# A nanobody against an isochorismatase family protein

The target is an isochorismatase family protein from *Coprobacillus cateniformis*, possibly a single domain of it.

Target sequence: MLVYHLQTVIEKHYPNSFYETNLHHKLIESEITELVVCGMMTHIYIDTTVRAAKDYGYQITLISDGCATKDLEWNGVTLPATLIQNVYMASLNKKFANVILSSEIV

Starting nanobody: QVQLQESGGGLVQAGGSLRLSCAASGTIFSLSTMGWYRQAPGKERELVASITSYGRTKYADSVKGRFTISRDNAKNTVYLQMNSLKPEDTAVYYCAVNRAIISAGARIERYWGQGTQVTVSS

Modelled complex:
Amino acid sequence: MLVYHLQTVIEKHYPNSFYETNLHHKLIESEITELVVCGMMTHIYIDTTVRAAKDYGYQITLISDGCATKDLEWNGVTLPATLIQNVYMASLNKKFANVILSSEIV
Amino acid sequence: QVQLQESGGGLVQAGGSLRLSCAASGTIFSLSTMGWYRQAPGKERELVASITSYGRTKYADSVKGRFTISRDNAKNTVYLQMNSLKPEDTAVYYCAVNRAIISAGARIERYWGQGTQVTVSS
């Protein structure tokens, strides 16, 4: 079966994908009310964008194993990337997004 | 490879029923809003019904109460049950997939099937 495909790509320059972009307007034009979010880094770009999208009223699916972060350091203490990943996923899950693994996509 | 296969169109008497089906590629079905659009001769394509990946539905006012959209995730298929059909429902019906993926950039995609003809005779 032949499929006709249309694509719009929106570049971002800040962690919040909505900030100083036409993303919200394009989503409305496309009648989109749900988003799939993945990528990096979890503690900055993903966190910021998910919270902004929730404030706009979108339903968000966040693919946790499609996200990555890195070790952080604070006051001479190394915070492991796995701990950071888990903290941010726990914080975002249910309240802001439906956090799932790619294996849970139905 | 993205595939959309529409079926179930045809000729039906006013007051009758039809059930349209659209099978989609698994990767584009699971996290996408599925929808049915229609286009009558000389008119613009219009949304008939949509259903999100989590089951929320939307209907055009002209079909509310008569049409029901549903999805079967196990079969990667969306359905449109059309009851109490009227001659005004005559159109080509198109299956559509709408999705937005936010990662390094934002990507908004729409995929269309080839359409299936529905003709309602008076």

The nanobody's CDR3 pairs backbone to backbone with two target segments, Tyr4 to Ile10 and Val36 to Cys38. CDR1 and CDR2 sit around target Glu34, with CDR1 also reaching the target's C-terminus. All structures and binding effects here are inferred by computation, not observed.

Numbering is sequential along each chain, rather than by an antibody scheme. Mutations are always in the binder, and each variant is built on, and compared with, the best design so far.

## Around target Gln59 and His5

In Tyr54→Phe/Arg99→Ile/Gly105→Ser, the original tyrosine rests on target Glu34 and Gln59, while the other two residues make only marginal contact. With these mutations, the complex is predicted to form more readily, and all are carried forward. Phe54 lies against target Gln59, Ile60 and Asn98, and Ile99 meets target Val36. Added nonpolar contact probably helps, though no single mutation can be credited.

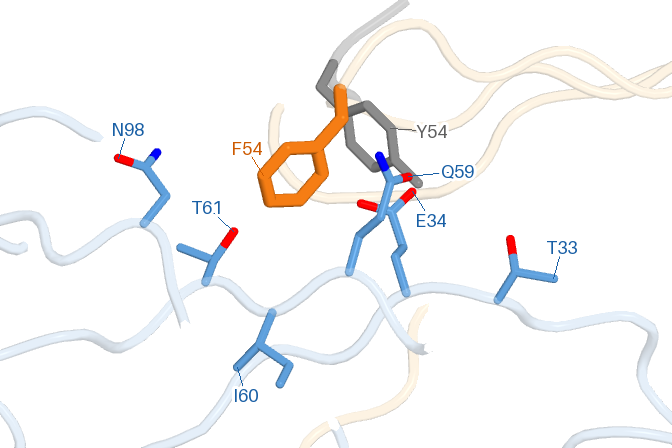
Tyr54→Phe near target Gln59, Ile60 and Asn98, with the old side chain gray, the new one orange and target residues blue. Throughout, dashed lines are the polar contacts of just the one model drawn; only those that persist from model to model count as bonds in the text.

Thr27→Arg/Ser103→Asn/Glu109→Asp alters a threonine with no lasting contact, a serine at target Lys12 and Cys38, and a glutamate hydrogen-bonded to target His5 and Gln7. Predicted binding strength holds about steady, and the variant is not kept. Asn103 and Asp109 preserve their predecessors' contacts, and Arg27 reaches target Ile105 and Val106 without evident benefit.

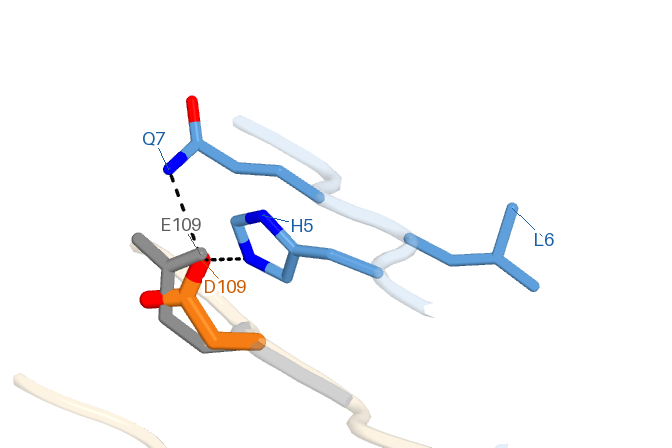
Glu109→Asp beside target His5 and Gln7.

## Target Glu34 and the CDR3 contacts

Before Leu31→Ala/Thr52→Asp/Ser103→Arg, the leucine covers target Val36 and Ile105, the threonine touches target Glu34 and bonds to Gln59, and the serine adjoins target Cys38. The variant is likely a setback. Ala31 hardly reaches the surface, and Asp52 brings negative charge close to target Glu34, which loses its bonds to binder Thr33. Both lost packing and repulsion are plausible causes.

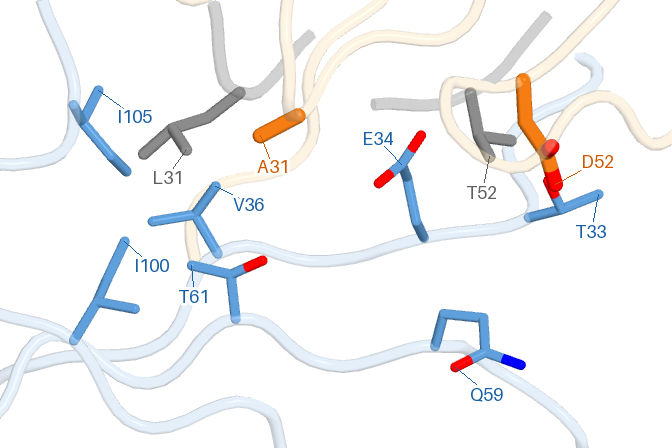
Leu31→Ala/Thr52→Asp near target Glu34, Val36 and Ile105.

Ala100→Val/Ser103→Phe/Arg110→Ile replaces residues touching target Ile32, Cys38 and Ser30, respectively. The modelled complex is about equally stable, and the best design so far stands. Val100 adds contact with target Leu27 and Leu35, while Ile110 gives up the bond to target Ser30. All three keep their backbone hydrogen bonds, which may explain the tolerance.

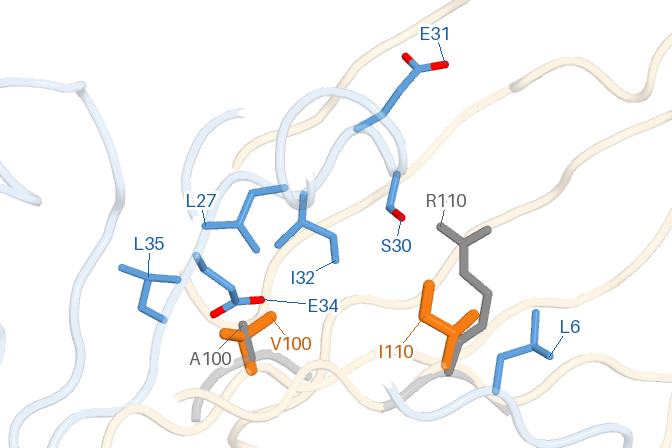
Ala100→Val/Arg110→Ile near target Leu27, Ser30 and Ile32.

Ser103→Lys/Ser105→Val/Ile108→Thr changes the serine at target Cys38, a loosely engaged serine, and an isoleucine nestled among target Ile10, Lys26, Leu27 and Ile32. The complex is expected to form far less readily. Thr108 retains only target Ile32 and loses its backbone pairing with Thr8. A smaller, polar side chain probably serves this hydrophobic patch poorly.

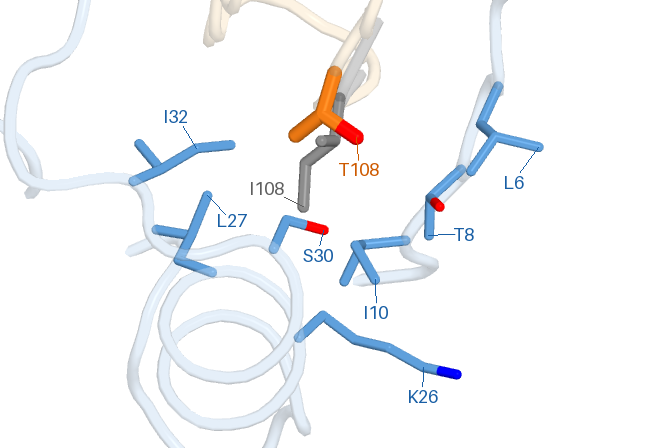
Ile108→Thr near target Thr8, Leu27 and Ile32.

In Leu31→Phe/Thr33→His/Arg56→Ser, the leucine starts on target Val36 and Ile105, the threonine hydrogen-bonds twice to target Glu34, and the arginine leans on target Gln59. Computed binding strength shrinks sharply. Phe31 touches more of the target, but His33 trades both Glu34 bonds for one to the target's Glu31 backbone, and Ser56 withdraws. Extra packing apparently cannot offset these losses.

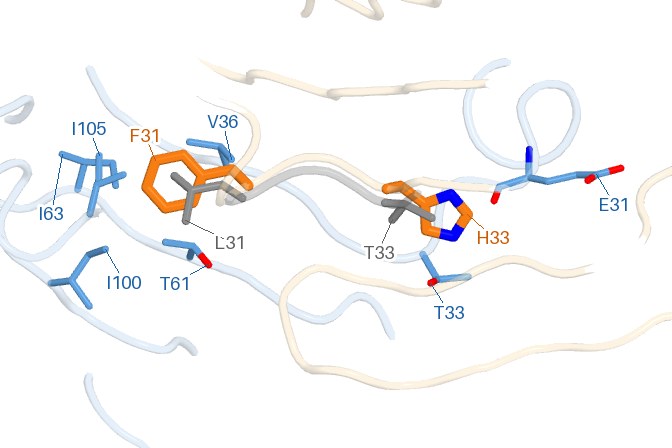
Leu31→Phe/Thr33→His near target Glu31, Val36 and Ile105.

Thr33→Asn/Thr52→Gln/Arg110→Val replaces both threonines flanking target Glu34 and the arginine bonded to target Ser30. The prediction is a setback. Asn33 turns to the target's Glu31 backbone, Gln52 drops the bond to target Gln59, and Val110 keeps only backbone pairing. Since isoleucine was tolerated at 110, the threonine mutations are the likelier cause.

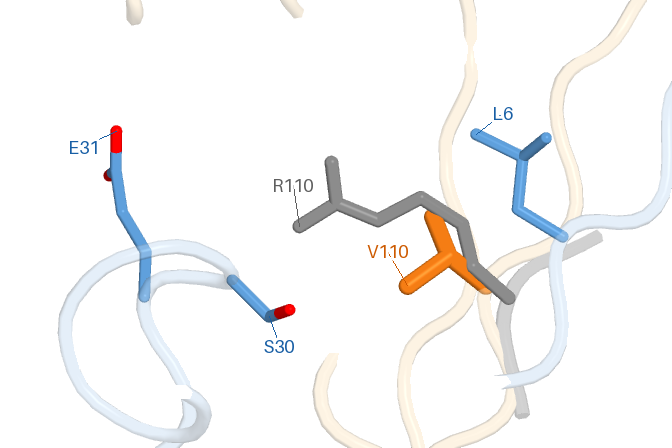
Arg110→Val near target Leu6, Ser30 and Glu31.

## The target's N-terminal strand and its neighbors

Arg56→Leu/Ile108→Gln/Tyr111→Leu alters the arginine on target Gln59, the isoleucine in the Leu27 patch, and a tyrosine covering target Val3 and His5. The modelled complex is much less stable. Leu56 preserves its contact, but Gln108 loses target Leu27 and the Thr8 pairing, and Leu111 merely brushes the strand. Two hydrophobic supports seem to weaken together.

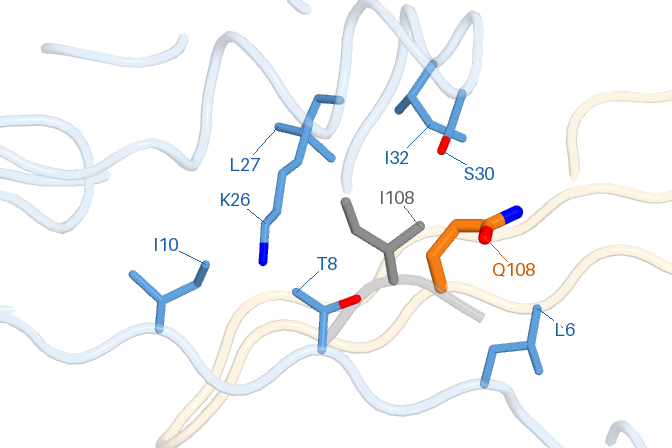
Ile108→Gln near target Leu27, Ser30 and Ile32.

Arg56→Gly/Arg110→Pro/Tyr111→Thr removes side chains touching target Gln59, Ser30 and Val3, respectively; Arg110 also pairs with the target's Leu6 backbone. Complex formation is predicted to become far harder. Proline has no amide hydrogen to donate, and that pairing disappears. Gly56 and Thr111 contribute little contact, probably compounding the loss.

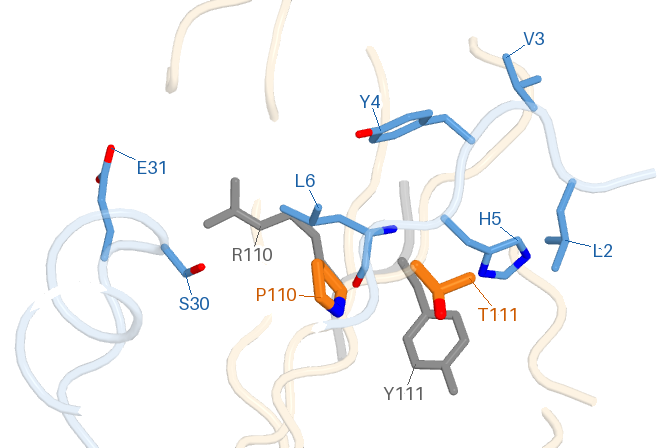
Arg110→Pro/Tyr111→Thr along target Val3, His5 and Leu6.

In Ile28→Ser/Asn98→Thr/Glu109→Asp, the isoleucine only grazes target Ile105, the asparagine touches target Ile32, and the glutamate bonds to target His5 and Gln7. Predicted binding strength grows, and this becomes the best design so far. Ser28 hydrogen-bonds to the target's Val106 backbone, and binder Arg110 gains a salt bridge with target Glu31. These polar links may explain the gain, since Thr98 and Asp109 largely repeat earlier contacts.

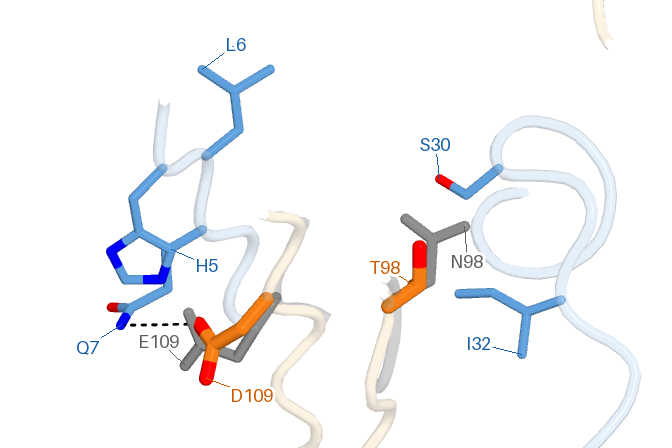
Glu109→Asp/Asn98→Thr near target His5, Gln7 and Ile32.

Phe54→Arg/Ser103→Ile/Ile108→Ala changes the ring on target Ile60, the serine at target Cys38, and the isoleucine on target Leu27 and Ile32. This is likely a major setback. Arg54 loses target Ile60, while Ala108 leaves its patch and pairs with target Leu6 instead of Thr8. The result again suggests that position 108 needs hydrophobic bulk.

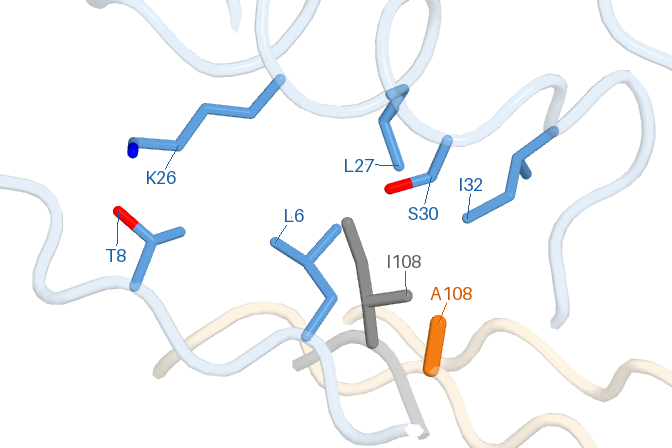
Ile108→Ala near target Leu6, Leu27 and Ile32.

## CDR2 and the target surface around Glu31

Ser28→Ile/Thr52→Asp/Ser103→Gly replaces serines at target Val106 and Cys38 and the threonine bonded to target Gln59. The computed complex is less stable. All three of those contacts vanish, and Asp52 again sits near target Glu34, where like charges probably repel.

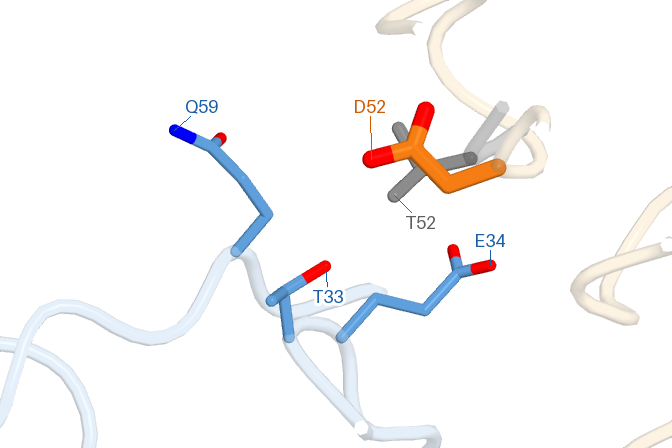
Thr52→Asp beside target Thr33, Glu34 and Gln59.

Thr57→Pro/Lys58→Gln/Asp109→Glu changes two residues without lasting contacts and the aspartate bonded to target His5 and Gln7. The complex is expected to form more readily, so all three are retained. Gln58 bonds to the target's Glu31 backbone, whereas Glu109 only rests on target His5. Pro57 stays clear of the target but might stiffen CDR2; the contacts explain the gain only partly.

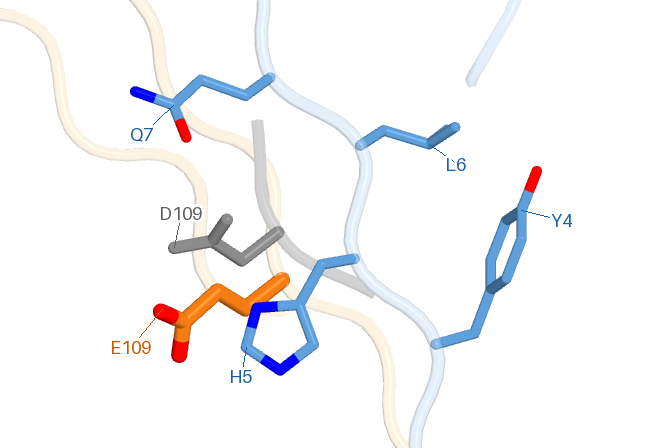
Asp109→Glu beside target His5 and Gln7.

## The loops along target Val36 and Ile10

Ser30→Ile/Ile101→Asp/Glu109→His alters residues skimming target Ile105 and Val36, plus the glutamate on target His5. Modelled binding strength falls steeply. Ile30 packs against target Ile105 and His109 stays on His5, but binder Ile99 loses target Val36 and binder Ile102 loses its pairing with target Cys38. The charge of Asp101 may unsettle this nonpolar stretch.

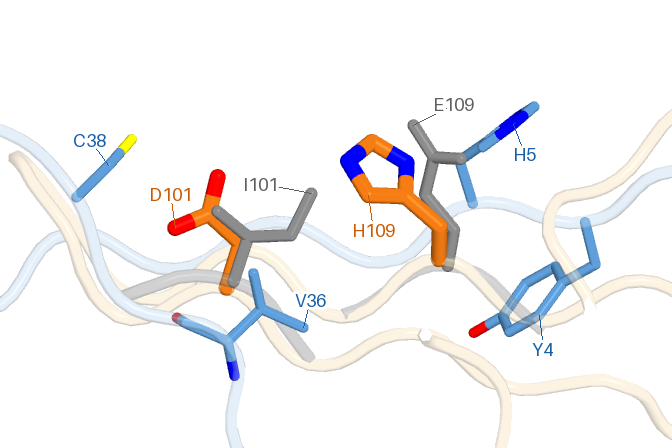
Glu109→His/Ile101→Asp near target His5, Val36 and Cys38.

In Ala104→Val/Ala106→Ser/Arg110→Met, both alanines adjoin target Ile10, and the arginine bonds to target Ser30 and Glu31. A setback is predicted. Val104 adds little, Met110 loses both side-chain bonds, and the backbone partners of positions 106 and 110 shift two residues along the target. That shift may matter, as losing the arginine was tolerated earlier.

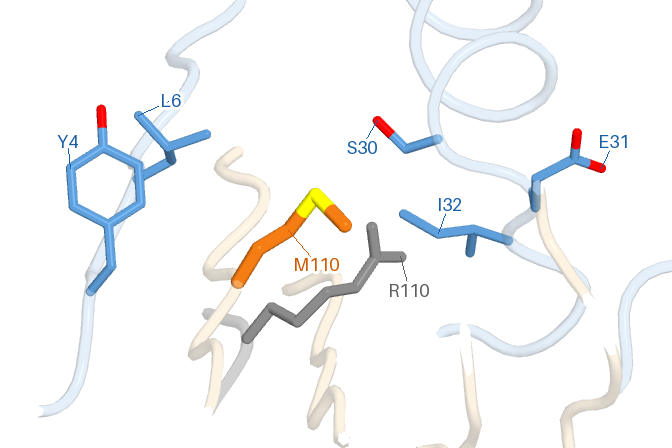
Arg110→Met near target Leu6, Ser30 and Glu31.

Phe54→Trp/Ile99→Asp/Ala106→Asn replaces nonpolar residues on target Ile60, Val36 and Ile10, respectively. The complex comes out less stable in the prediction. Trp54 and Asn106 add hydrogen bonds to target Thr61 and Tyr45, but Asp99 makes no lasting contact. Exchanging hydrophobic packing for an unpaired charge probably outweighs the additions.

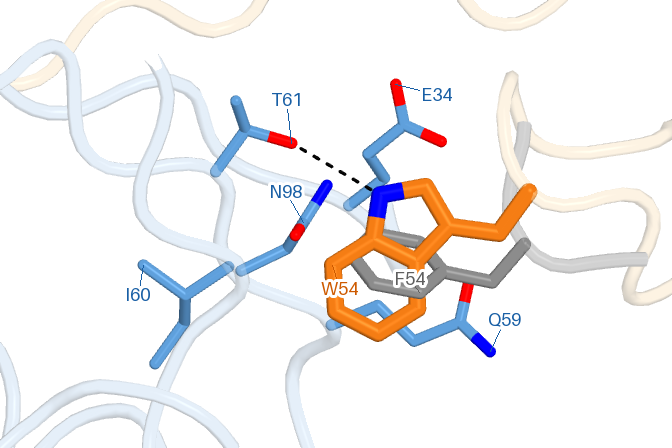
Phe54→Trp near target Gln59, Ile60 and Thr61.

Ser53→Tyr/Ser105→Arg/Arg107→Lys changes a serine doubly bonded to target Glu34, a loosely engaged serine, and an arginine on target Gln7. The complex is computed to form much less readily. Arg105 gains a salt bridge with target Glu11, but Lys107 makes scant contact and Tyr53 swings toward the target's C-terminus. Binder Thr33 also loses a Glu34 bond, so disruption of that network is the likely cause.

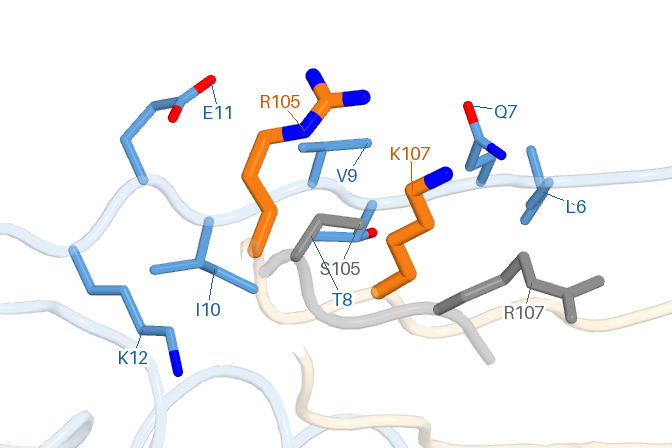
Ser105→Arg/Arg107→Lys near target Gln7, Val9 and Glu11.

## CDR1 and the target's C-terminus

Leu31→Arg/Thr33→Asn/Ser105→Gln replaces the leucine on target Val36, Thr61 and Ile105, the threonine bonded to target Glu34, and the peripheral serine. Predicted binding strength shrinks. Arg31 forms a salt bridge with target Glu104 and Gln105 bonds to target Gln7, yet these apparently cannot replace the lost Val36 packing and Glu34 bonds.

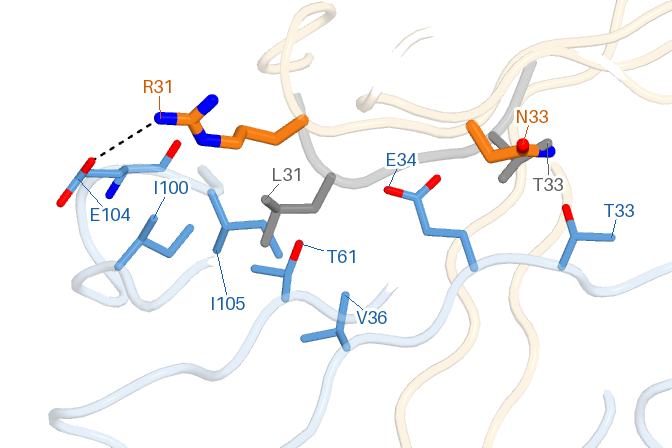
Leu31→Arg/Thr33→Asn near target Glu34, Val36 and Glu104.

Ser30→Pro/Leu31→His/Ile102→Trp alters a serine skimming the target's C-terminus, the leucine on target Val36, and an isoleucine on target Leu23 and Leu35. It is likely a setback. Trp102 keeps its backbone pairing and reaches target Ser17 and Thr49, but His31 and binder Ile99 both lose target Val36. Binder Ser28 also releases target Val106, suggesting a poorer CDR1 fit.

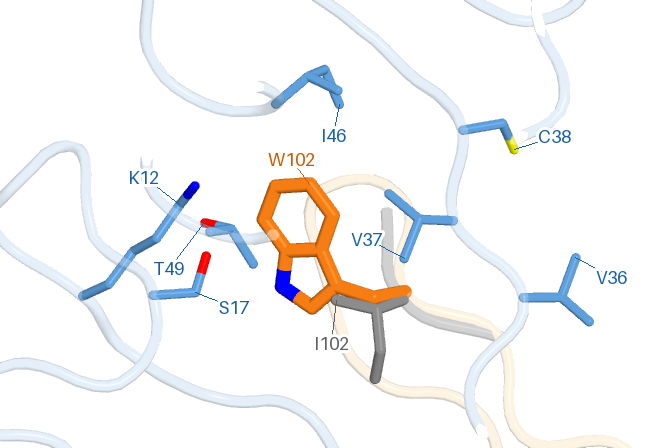
Ile102→Trp near target Ser17, Val37 and Thr49.

## The interface as a whole

The best design overall carries Ile28→Ser/Tyr54→Phe/Thr57→Pro/Lys58→Gln/Asn98→Thr/Arg99→Ile/Gly105→Ser. It is predicted to bind far better than the starting nanobody, with a confidently modelled interface.

Final nanobody: QVQLQESGGGLVQAGGSLRLSCAASGTSFSLSTMGWYRQAPGKERELVASITSFGRPQYADSVKGRFTISRDNAKNTVYLQMNSLKPEDTAVYYCAVTIAIISASARIERYWGQGTQVTVSS

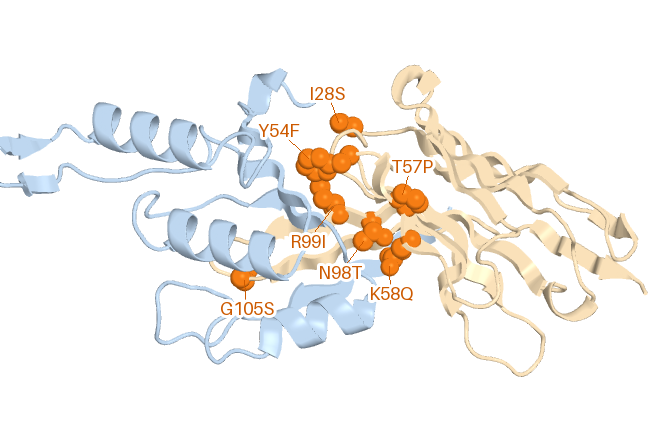
The final complex, with the target pale blue, the binder pale orange and side chains that differ from the start as orange spheres.

The predictions favor a CDR3 that keeps its backbone pairing with both target segments, supported by hydrophobic side chains: Ile108 on target Leu27 and Ile32, Tyr111 on target Val3, and Leu31 and Ile99 on target Val36. Around target Glu34 they favor the small hydroxyl-bearing Thr33, Thr52 and Ser53, with Phe54 packed against target Ile60. Ser28 and Gln58 offer hydrogen bonds to the target's backbone, while position 103 tolerates asparagine or phenylalanine and position 109 accepts either acidic residue.

Because mutations came in groups, individual preferences remain inferences. The predictions argue against aspartate at 52, 99 or 101, small or polar residues at 108, proline at 110, and new peripheral contacts gained at the expense of the Glu34 network.